The target is a thioredoxin-dependent peroxiredoxin from Magnetococcales, a type of enzyme that reduces peroxides.

Target sequence: MLEPGQPIPNLSLPDQQDKQHLLPDLLAAKGAVFYFYPRDNTPGCSLEANDFQTLLPQFTALGVAIVGISKDSIPSHQKFCLKYGLTFTLLSDGNGQACQDFGVWQEKKNYGKVSMGIVRTTFIVGAEGVVQRVYRNVRTNGHAQQVLLDLQKQLSLPL

Starting minibinder, 78 residues: QQYSPYSYIYYRYLQLRQQLRQQQYSGFASAEQREGYEYLKLIKAFLRLNPDIDDDEQDAFWEDLEKMDDEELRKAFQ

A model of the two together, with the target as the first chain:
């Protein structure tokens, strides 16, 4: 898994309008939040996306972009954005390369069965493209607000 | 007879699913936007009943709910 101090990969992925983005080009003036989620339309993913959207003006005011990443298709992301009024970028990692490079594609155990999946993980990335913080095994209820509070302390504290 | 603390969620989910099948919505609202709005209200109601639930346990509840047909849902909320 990417750790604080490591650069994000130089990958190109399509957004929900089928526009290709190089990941470093998505960084705003003070960086970006990259959050990985398992699948569109699940309860946790829906709550998380809606919370990030609700808080988006405050992230924008800090100069920090929000970018969501899953393995869902571009059409799935388009419908997800329509459903919840999402205006921040969702990237389709169809081949799983970003999930591999960030290290979020991991073994999951459910009742003794092992399968691979995306572990909910959020990365705070600075404007220089270096990871500053990693939130592992995220619980979606309250997560977006906690990320905002942590960034406000990090960026807005005068001392 | 078989009262569930989730009776409201079963009832509203059934109503939402039926409305979406009939595509009965007014004006400029899309089926997707209506579904999203109503679904979030149900998720929040469920979380008030289960404030400490993890996301995998919540996902299992909603997956089971999605698999129920209309008759099963009617029985569940009665």
């Amino acid at each position: 898994m990417l750790e604080p101090g490591q650069p994000i990969p130089n990958l190109s992925l399509p957004d929900q309008q089928d526009k290709q983005h190089l990941l470093p080009d998505l960084l705003a003036a003070k960086g970006a939040v990259f959050y990985f989620y398992p699948r569109d339309n699940t309860p946790g993913c829906s709550l998380e996306a809606n919370d990030f959207q609700t808080l988006l003006p405050q992230f924008t005011a800090l100069g920090v972009a929000i970018v969501g990443i899953s393995k869902d298709s571009i059409p799935s992301h388009q419908k997800f954005c329509l459903k919840y009024g999402l205006t921040f970028t969702l990237l389709s990692d169809g081949n799983g390369q970003a999930c591999q490079d960030f290290g979020v594609w991991q073994e999951k155990k459910n009742y003794g069965k092992v399968s691979m999946g995306i572990v909910r993980t959020t990365f705070i990335v600075g404007a220089e493209g270096v990871v500053q913080r990693v939130y592992r095994n995220v619980r979606t209820n309250g997560h977006a607000q906690q990320v905002l509070l942590d960034l406000q302390k990090q960026l807005s504290l005068p001392l | 007879q078989q009262y569930s603390p989730y009776s409201y969620i079963y009832y509203r989910y059934l109503q939402l699913r039926q409305q979406l099948r009939q595509q009965q919505y007014s004006g400029f609202a899309s089926a997707e936007q209506r579904e999203g709005y109503e679904y979030l209200k149900l998720i929040k109601a469920f979380l008030r009943l289960n404030p400490d639930i993890d996301d995998d346990e919540q996902d299992a509840f909603w997956e089971d709910l999605e698999k129920m047909d209309d008759e099963e849902l009617r029985k569940a909320f009665q």

The site includes a target helix bearing P43, S46, L47 and N50, another bearing L82, K83 and Y84, and loop residues including N41, R120, R139 and T140. The binder meets it mainly through helices 2 and 3. All structures and binding outcomes here are computer predictions, with nothing measured. Each step alters the working design, meaning the best so far.

## Step 1

Q: What do E35V and G36D in helix 2 do, together with D54Q in a loop?

A: They are predicted to destabilize the complex greatly, so the starting design stays. No reliable pose emerges. Valine cannot keep E35's salt bridge to target K83, and aspartate may crowd target K83 and Y84, which G36 only grazes. D54 has no steady contact to lose.

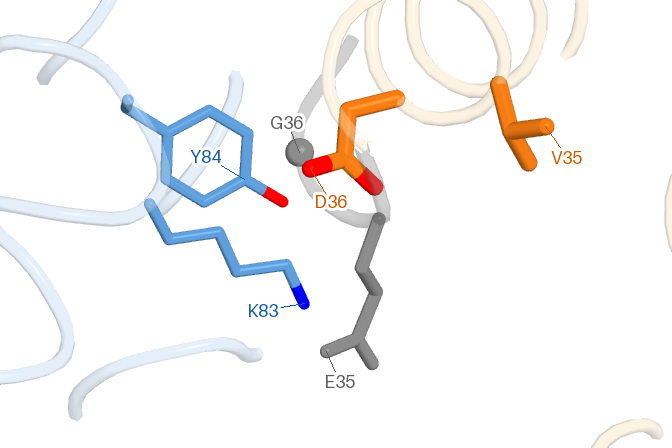
G36D and E35V near target K83 and Y84, with old side chains gray, new ones orange and target residues blue. Here and below, any dashes link polar atoms that lie close in one sampled model; a bond that most other predictions lack is treated as absent in the text.

## Step 2

Q: How does Y39R in helix 2 fare?

A: It is predicted to stabilize the complex and joins the working design. Tyrosine only brushes the target, whereas arginine hydrogen-bonds to target S46, Y84 and the N41 backbone, apparently outweighing the like charge of target K83 nearby. Binder Q33 also gains a hydrogen bond to the target L82 backbone, and binder K44 settles against target L47.

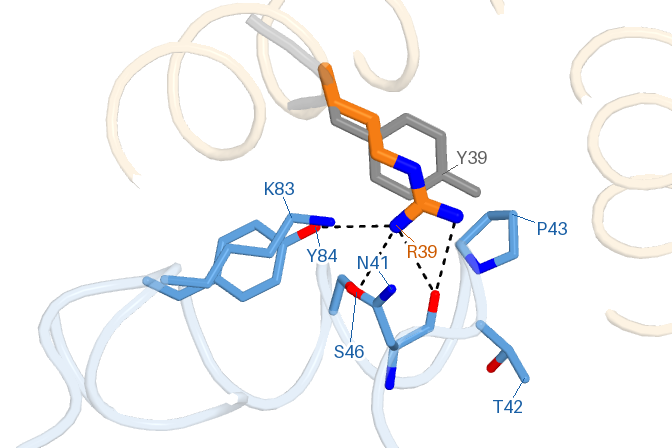
Y39R among target N41, S46, K83 and Y84.

## Step 3

Q: What follows from Q58M in helix 3?

A: Predicted stability is about the same, and glutamine stays. Both side chains rest on target P43, suggesting that this contact does not need the amide.

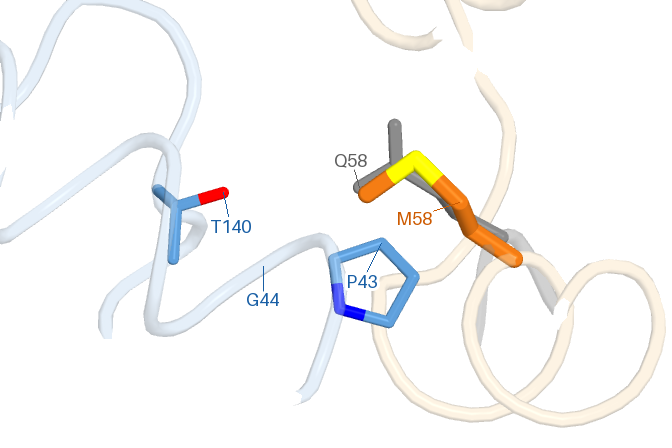
Q58M beside target P43, G44 and T140.

## Step 4

Q: What does L40A do in helix 2?

A: Strong destabilization is predicted, and the replacement is dropped. Leucine lies against target S46, N50 and Y84, while alanine reaches only N50, probably leaving a gap. New contacts form elsewhere, but bonds to target L82, K83 and R139 disappear.

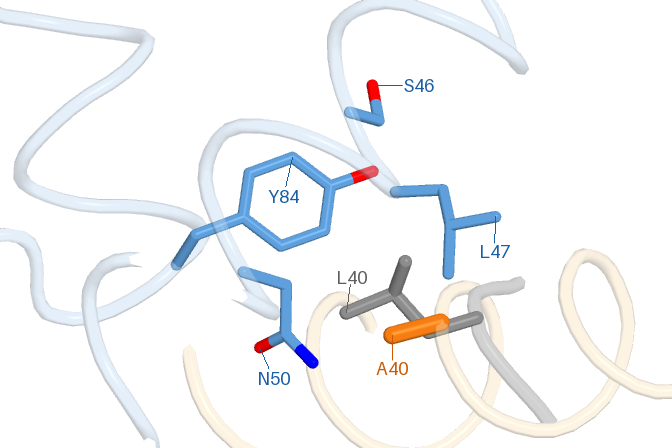
L40A facing target S46, L47, N50 and Y84.

## Step 5

Q: What happens when helix 2 takes E35K, R39Y and I43R?

A: The trio is predicted to destabilize the complex severely and is discarded. Without a trustworthy pose, the old contacts offer the only clues. E35K reverses the charge facing target K83, R39Y removes the hydrogen-bonding arginine, and I43R puts a charge where isoleucine meets target P43.

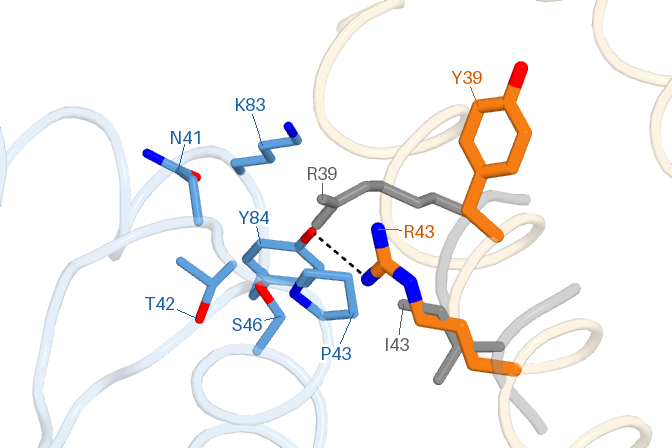
R39Y and I43R near target N41, P43, S46 and Y84.

## Step 6

Q: How do E35G and L40H in helix 2 combine with the loop replacement I53R?

A: The prediction is a far less stable complex, so none is kept. Glycine loses the salt bridge to target K83, and histidine touches target L47 and N50 while giving up S46 and Y84. Binder positions 52 and 53 both lose backbone hydrogen bonds to target R139. Any of these losses could contribute.

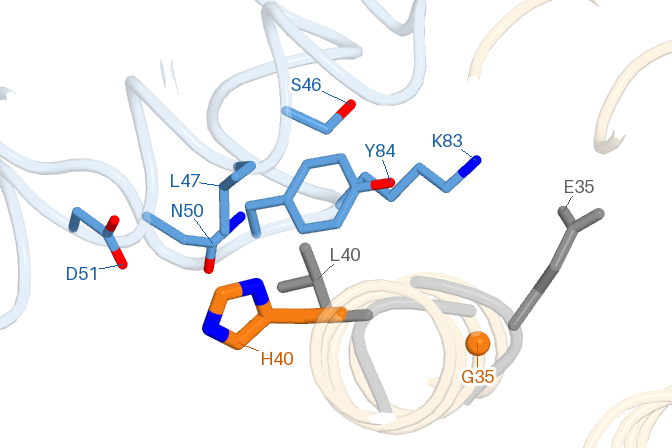
L40H and E35G near target L47, N50, K83 and Y84.

## Step 7

Q: What comes of Q24N in a loop, L40I in helix 2 and Q58M in helix 3?

A: Together they are predicted to stabilize the complex, and all carry forward. Isoleucine keeps leucine's partners, methionine stays on target P43, and position 24 has no steady contact either way. Binder R39 gains contacts with target N41 and P43, as does binder I43 with target L47. Since Q58M alone changes little, L40I may be adjusting the fit, but it is not tested alone.

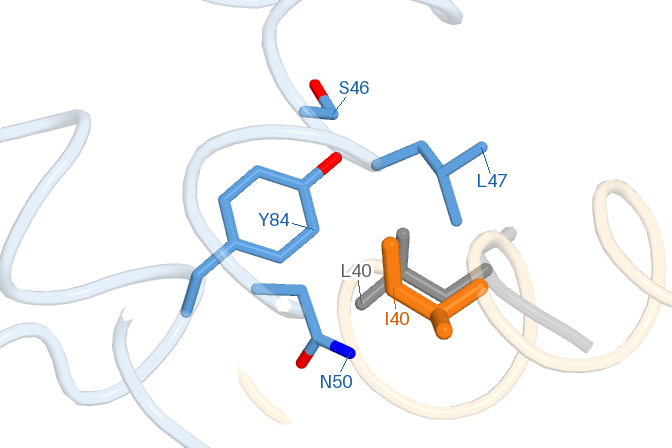
L40I beside target S46, L47, N50 and Y84.

## Step 8

Q: What is the effect of R74E in helix 4?

A: The complex is predicted to be about as stable, and arginine remains. Neither residue steadily touches the target. A salt bridge appears between binder E32 and target K83 without evident benefit.

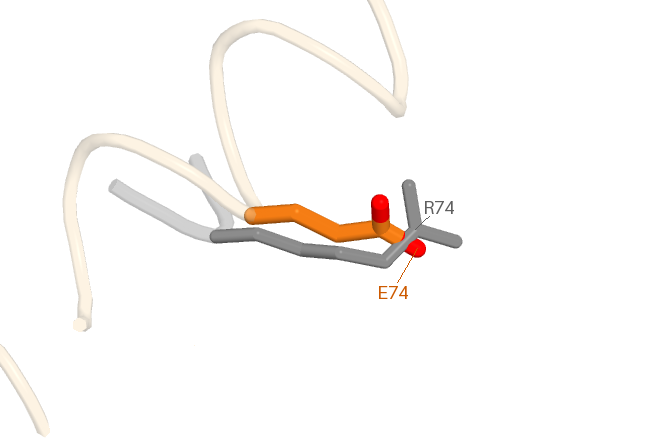
R74E, with no target residue close enough to draw.

## Step 9

Q: How do E32M and I43P in helix 2 fare alongside D52N in a loop?

A: They are predicted to destabilize the complex sharply and are set aside. No dependable pose remains. Proline may disrupt the helix where I43 covers target P43 and L47. The contacts of E32 with target K83 and D52 with target R139 are also at stake.

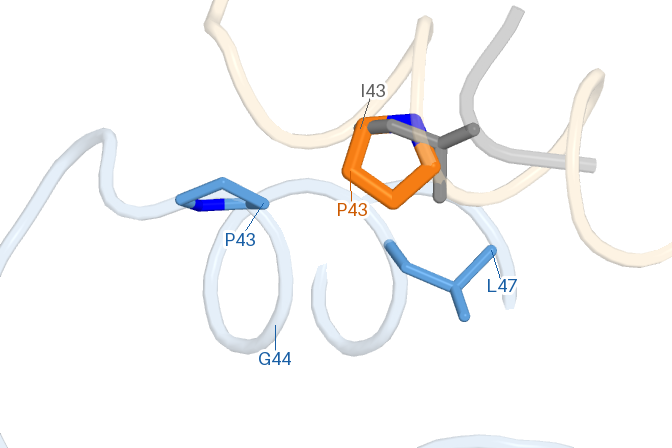
I43P overlaid on the earlier pose, near target P43, G44 and L47.

## Step 10

Q: What about E32V and I43M in helix 2, with D59E in helix 3?

A: Heavy destabilization is predicted, leaving the working design unchanged. The variant cannot be placed with confidence. D59 touches target P43 and hydrogen-bonds to the G44 backbone, a spacing that longer glutamate might spoil, though either other replacement could be responsible.

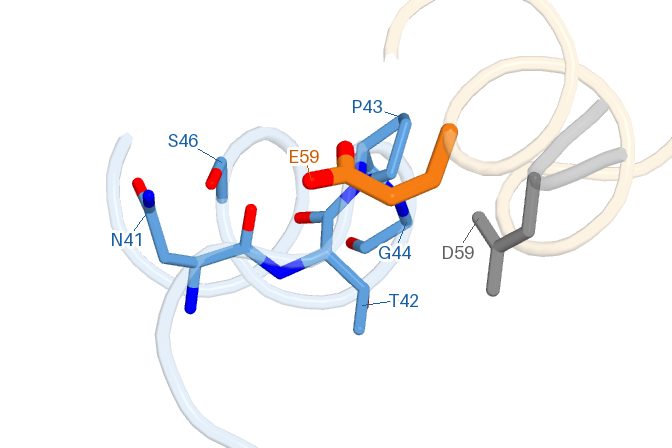
D59E overlaid on the earlier pose, near target T42, P43 and G44.

## Step 11

Q: What does W62F do in helix 3?

A: It is predicted to stabilize the complex and enters the working design. Both aromatic side chains lie against target P43, whose ring suits such partners. The smaller phenylalanine may fit more easily, but the contacts do not explain the gain.

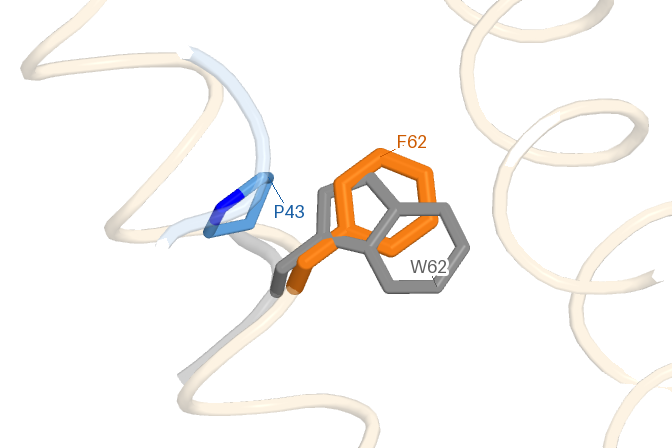
W62F beside target P43.

## Step 12

Q: How does E32W in helix 2 turn out?

A: This replacement is predicted to destabilize the complex greatly and is rejected. E32 rests against target K83, while the variant has no convincing pose. Lost negative charge or added bulk could be the cause.

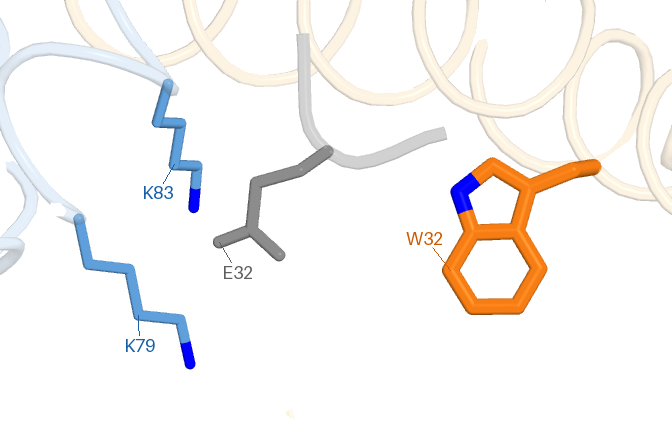
E32W overlaid on the earlier pose, near target K79 and K83.

## Step 13

Q: What results from G36M in helix 2, I53D in a loop and D59M in helix 3?

A: A much less stable complex is predicted, and none is retained. The pose becomes uncertain. M36 may crowd target K83 and Y84, D53 adds charge where isoleucine skims target R139, and M59 may forfeit the hydrogen bond to target G44. Their effects cannot be separated.

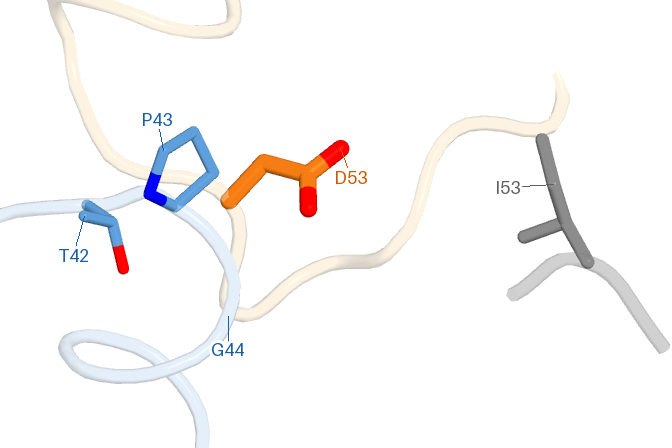
I53D overlaid on the earlier pose, near target T42, P43 and G44.

## Step 14

Q: What does the loop replacement D52T do?

A: Predicted stability holds roughly level, so aspartate stays. Its backbone hydrogen bond to target R139 gives way to a glancing contact, suggesting that this bond is dispensable.

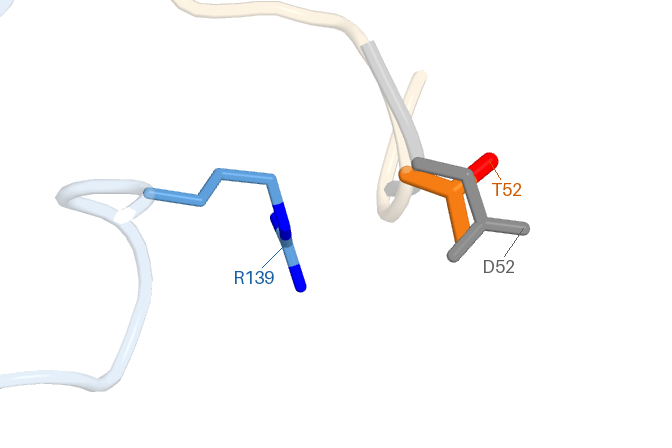
D52T beside target R139.

## Step 15

Q: How does R39S in helix 2 compare?

A: It is predicted to destabilize the complex, and arginine is kept. Serine only grazes target Y84, losing the hydrogen bonds to target N41, S46 and Y84 and the contact with P43. Given tyrosine's showing, both arginine's reach and its several hydrogen-bond donors seem to matter.

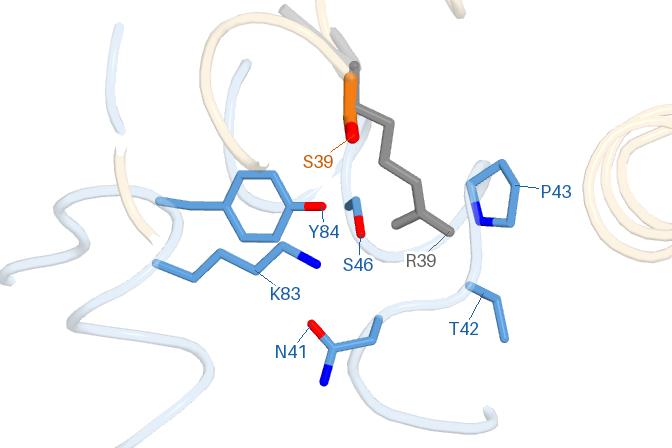
R39S among target N41, P43, S46 and Y84.

## Step 16

Q: What happens with E32K in helix 2?

A: Severe destabilization is predicted, so glutamate stays. No reliable pose is found. Lysine would replace an attraction to target K83 with repulsion.

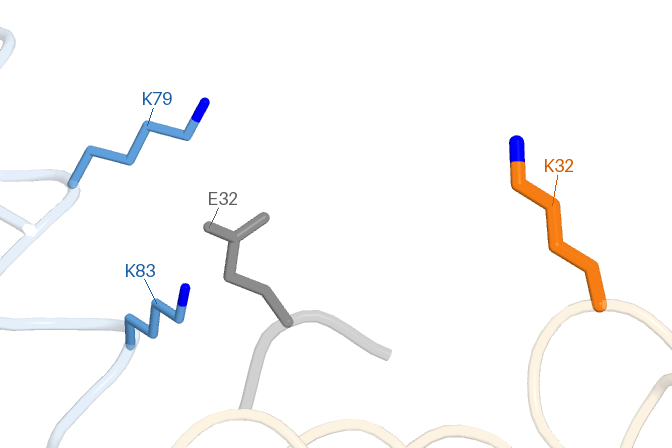
E32K overlaid on the earlier pose, near target K79 and K83.

## Step 17

Q: What does E32T do at the same position?

A: It is predicted to destabilize the complex strongly and is dropped. Small, neutral threonine leaves the pose as uncertain as tryptophan and lysine do, pointing to lost negative charge near target K83 as the shared cause.

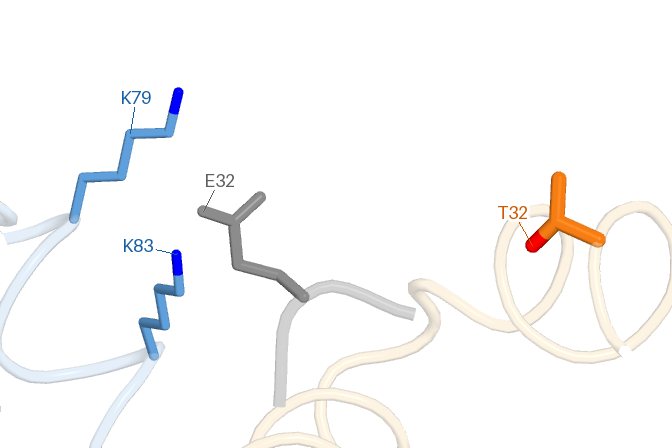
E32T overlaid on the earlier pose, near target K79 and K83.

## Step 18

Q: What follows from K44L in helix 2?

A: The complex is predicted to be far less stable, and lysine remains. K44 leans on target L47, which should also suit leucine, yet the variant has no credible pose. That contact does not explain the result, though lysine's charge may matter near target D51.

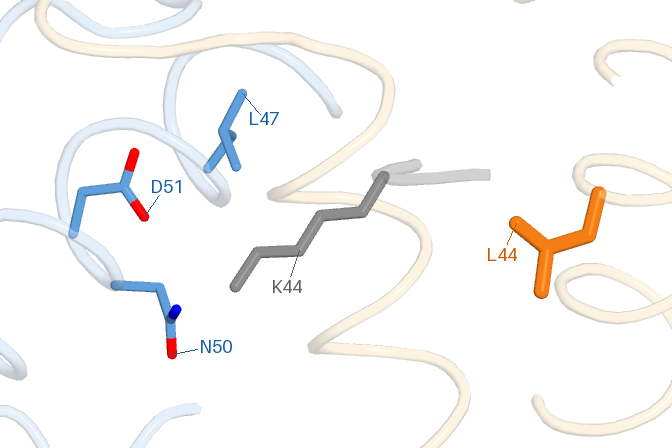
K44L overlaid on the earlier pose, near target L47, N50 and D51.

## The resulting design

The best design carries Q24N, Y39R, L40I, Q58M and W62F. It is predicted to form a far more stable complex than the starting design, with a confidently modelled interface.

Final sequence: QQYSPYSYIYYRYLQLRQQLRQQNYSGFASAEQREGYERIKLIKAFLRLNPDIDDDEMDAFFEDLEKMDDEELRKAFQ

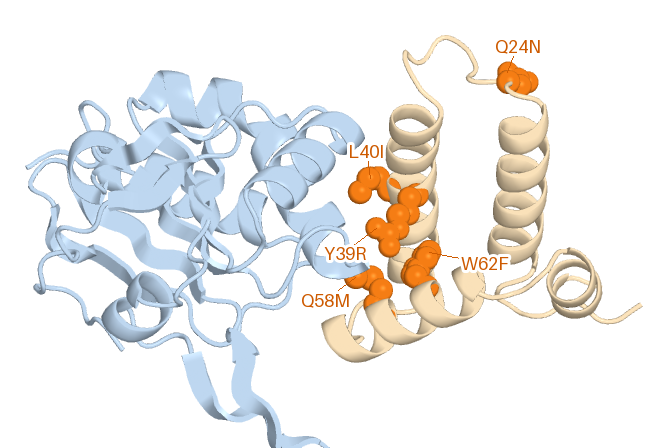
The final complex, with the target pale blue, the binder pale orange and side chains that differ from the start as orange spheres.

The predictions favor a nonpolar cover for target P43, supplied by binder I43, M58 and F62, and a branched hydrophobic residue at binder position 40 against target S46, N50 and Y84. They favor arginine at binder position 39 for hydrogen bonding, lysine at 44, and glutamate facing target K83 at 32 and probably 35. Binder D55 bonds to target R120 and T140, and binder D59 to target G44, though neither aspartate is tested alone.

In the binder, the predictions argue against removing the charge at 32, shrinking 39 or 40, and placing leucine at 44. Larger residues at 36 and replacements at 43 also look risky, although that evidence comes only from combined changes.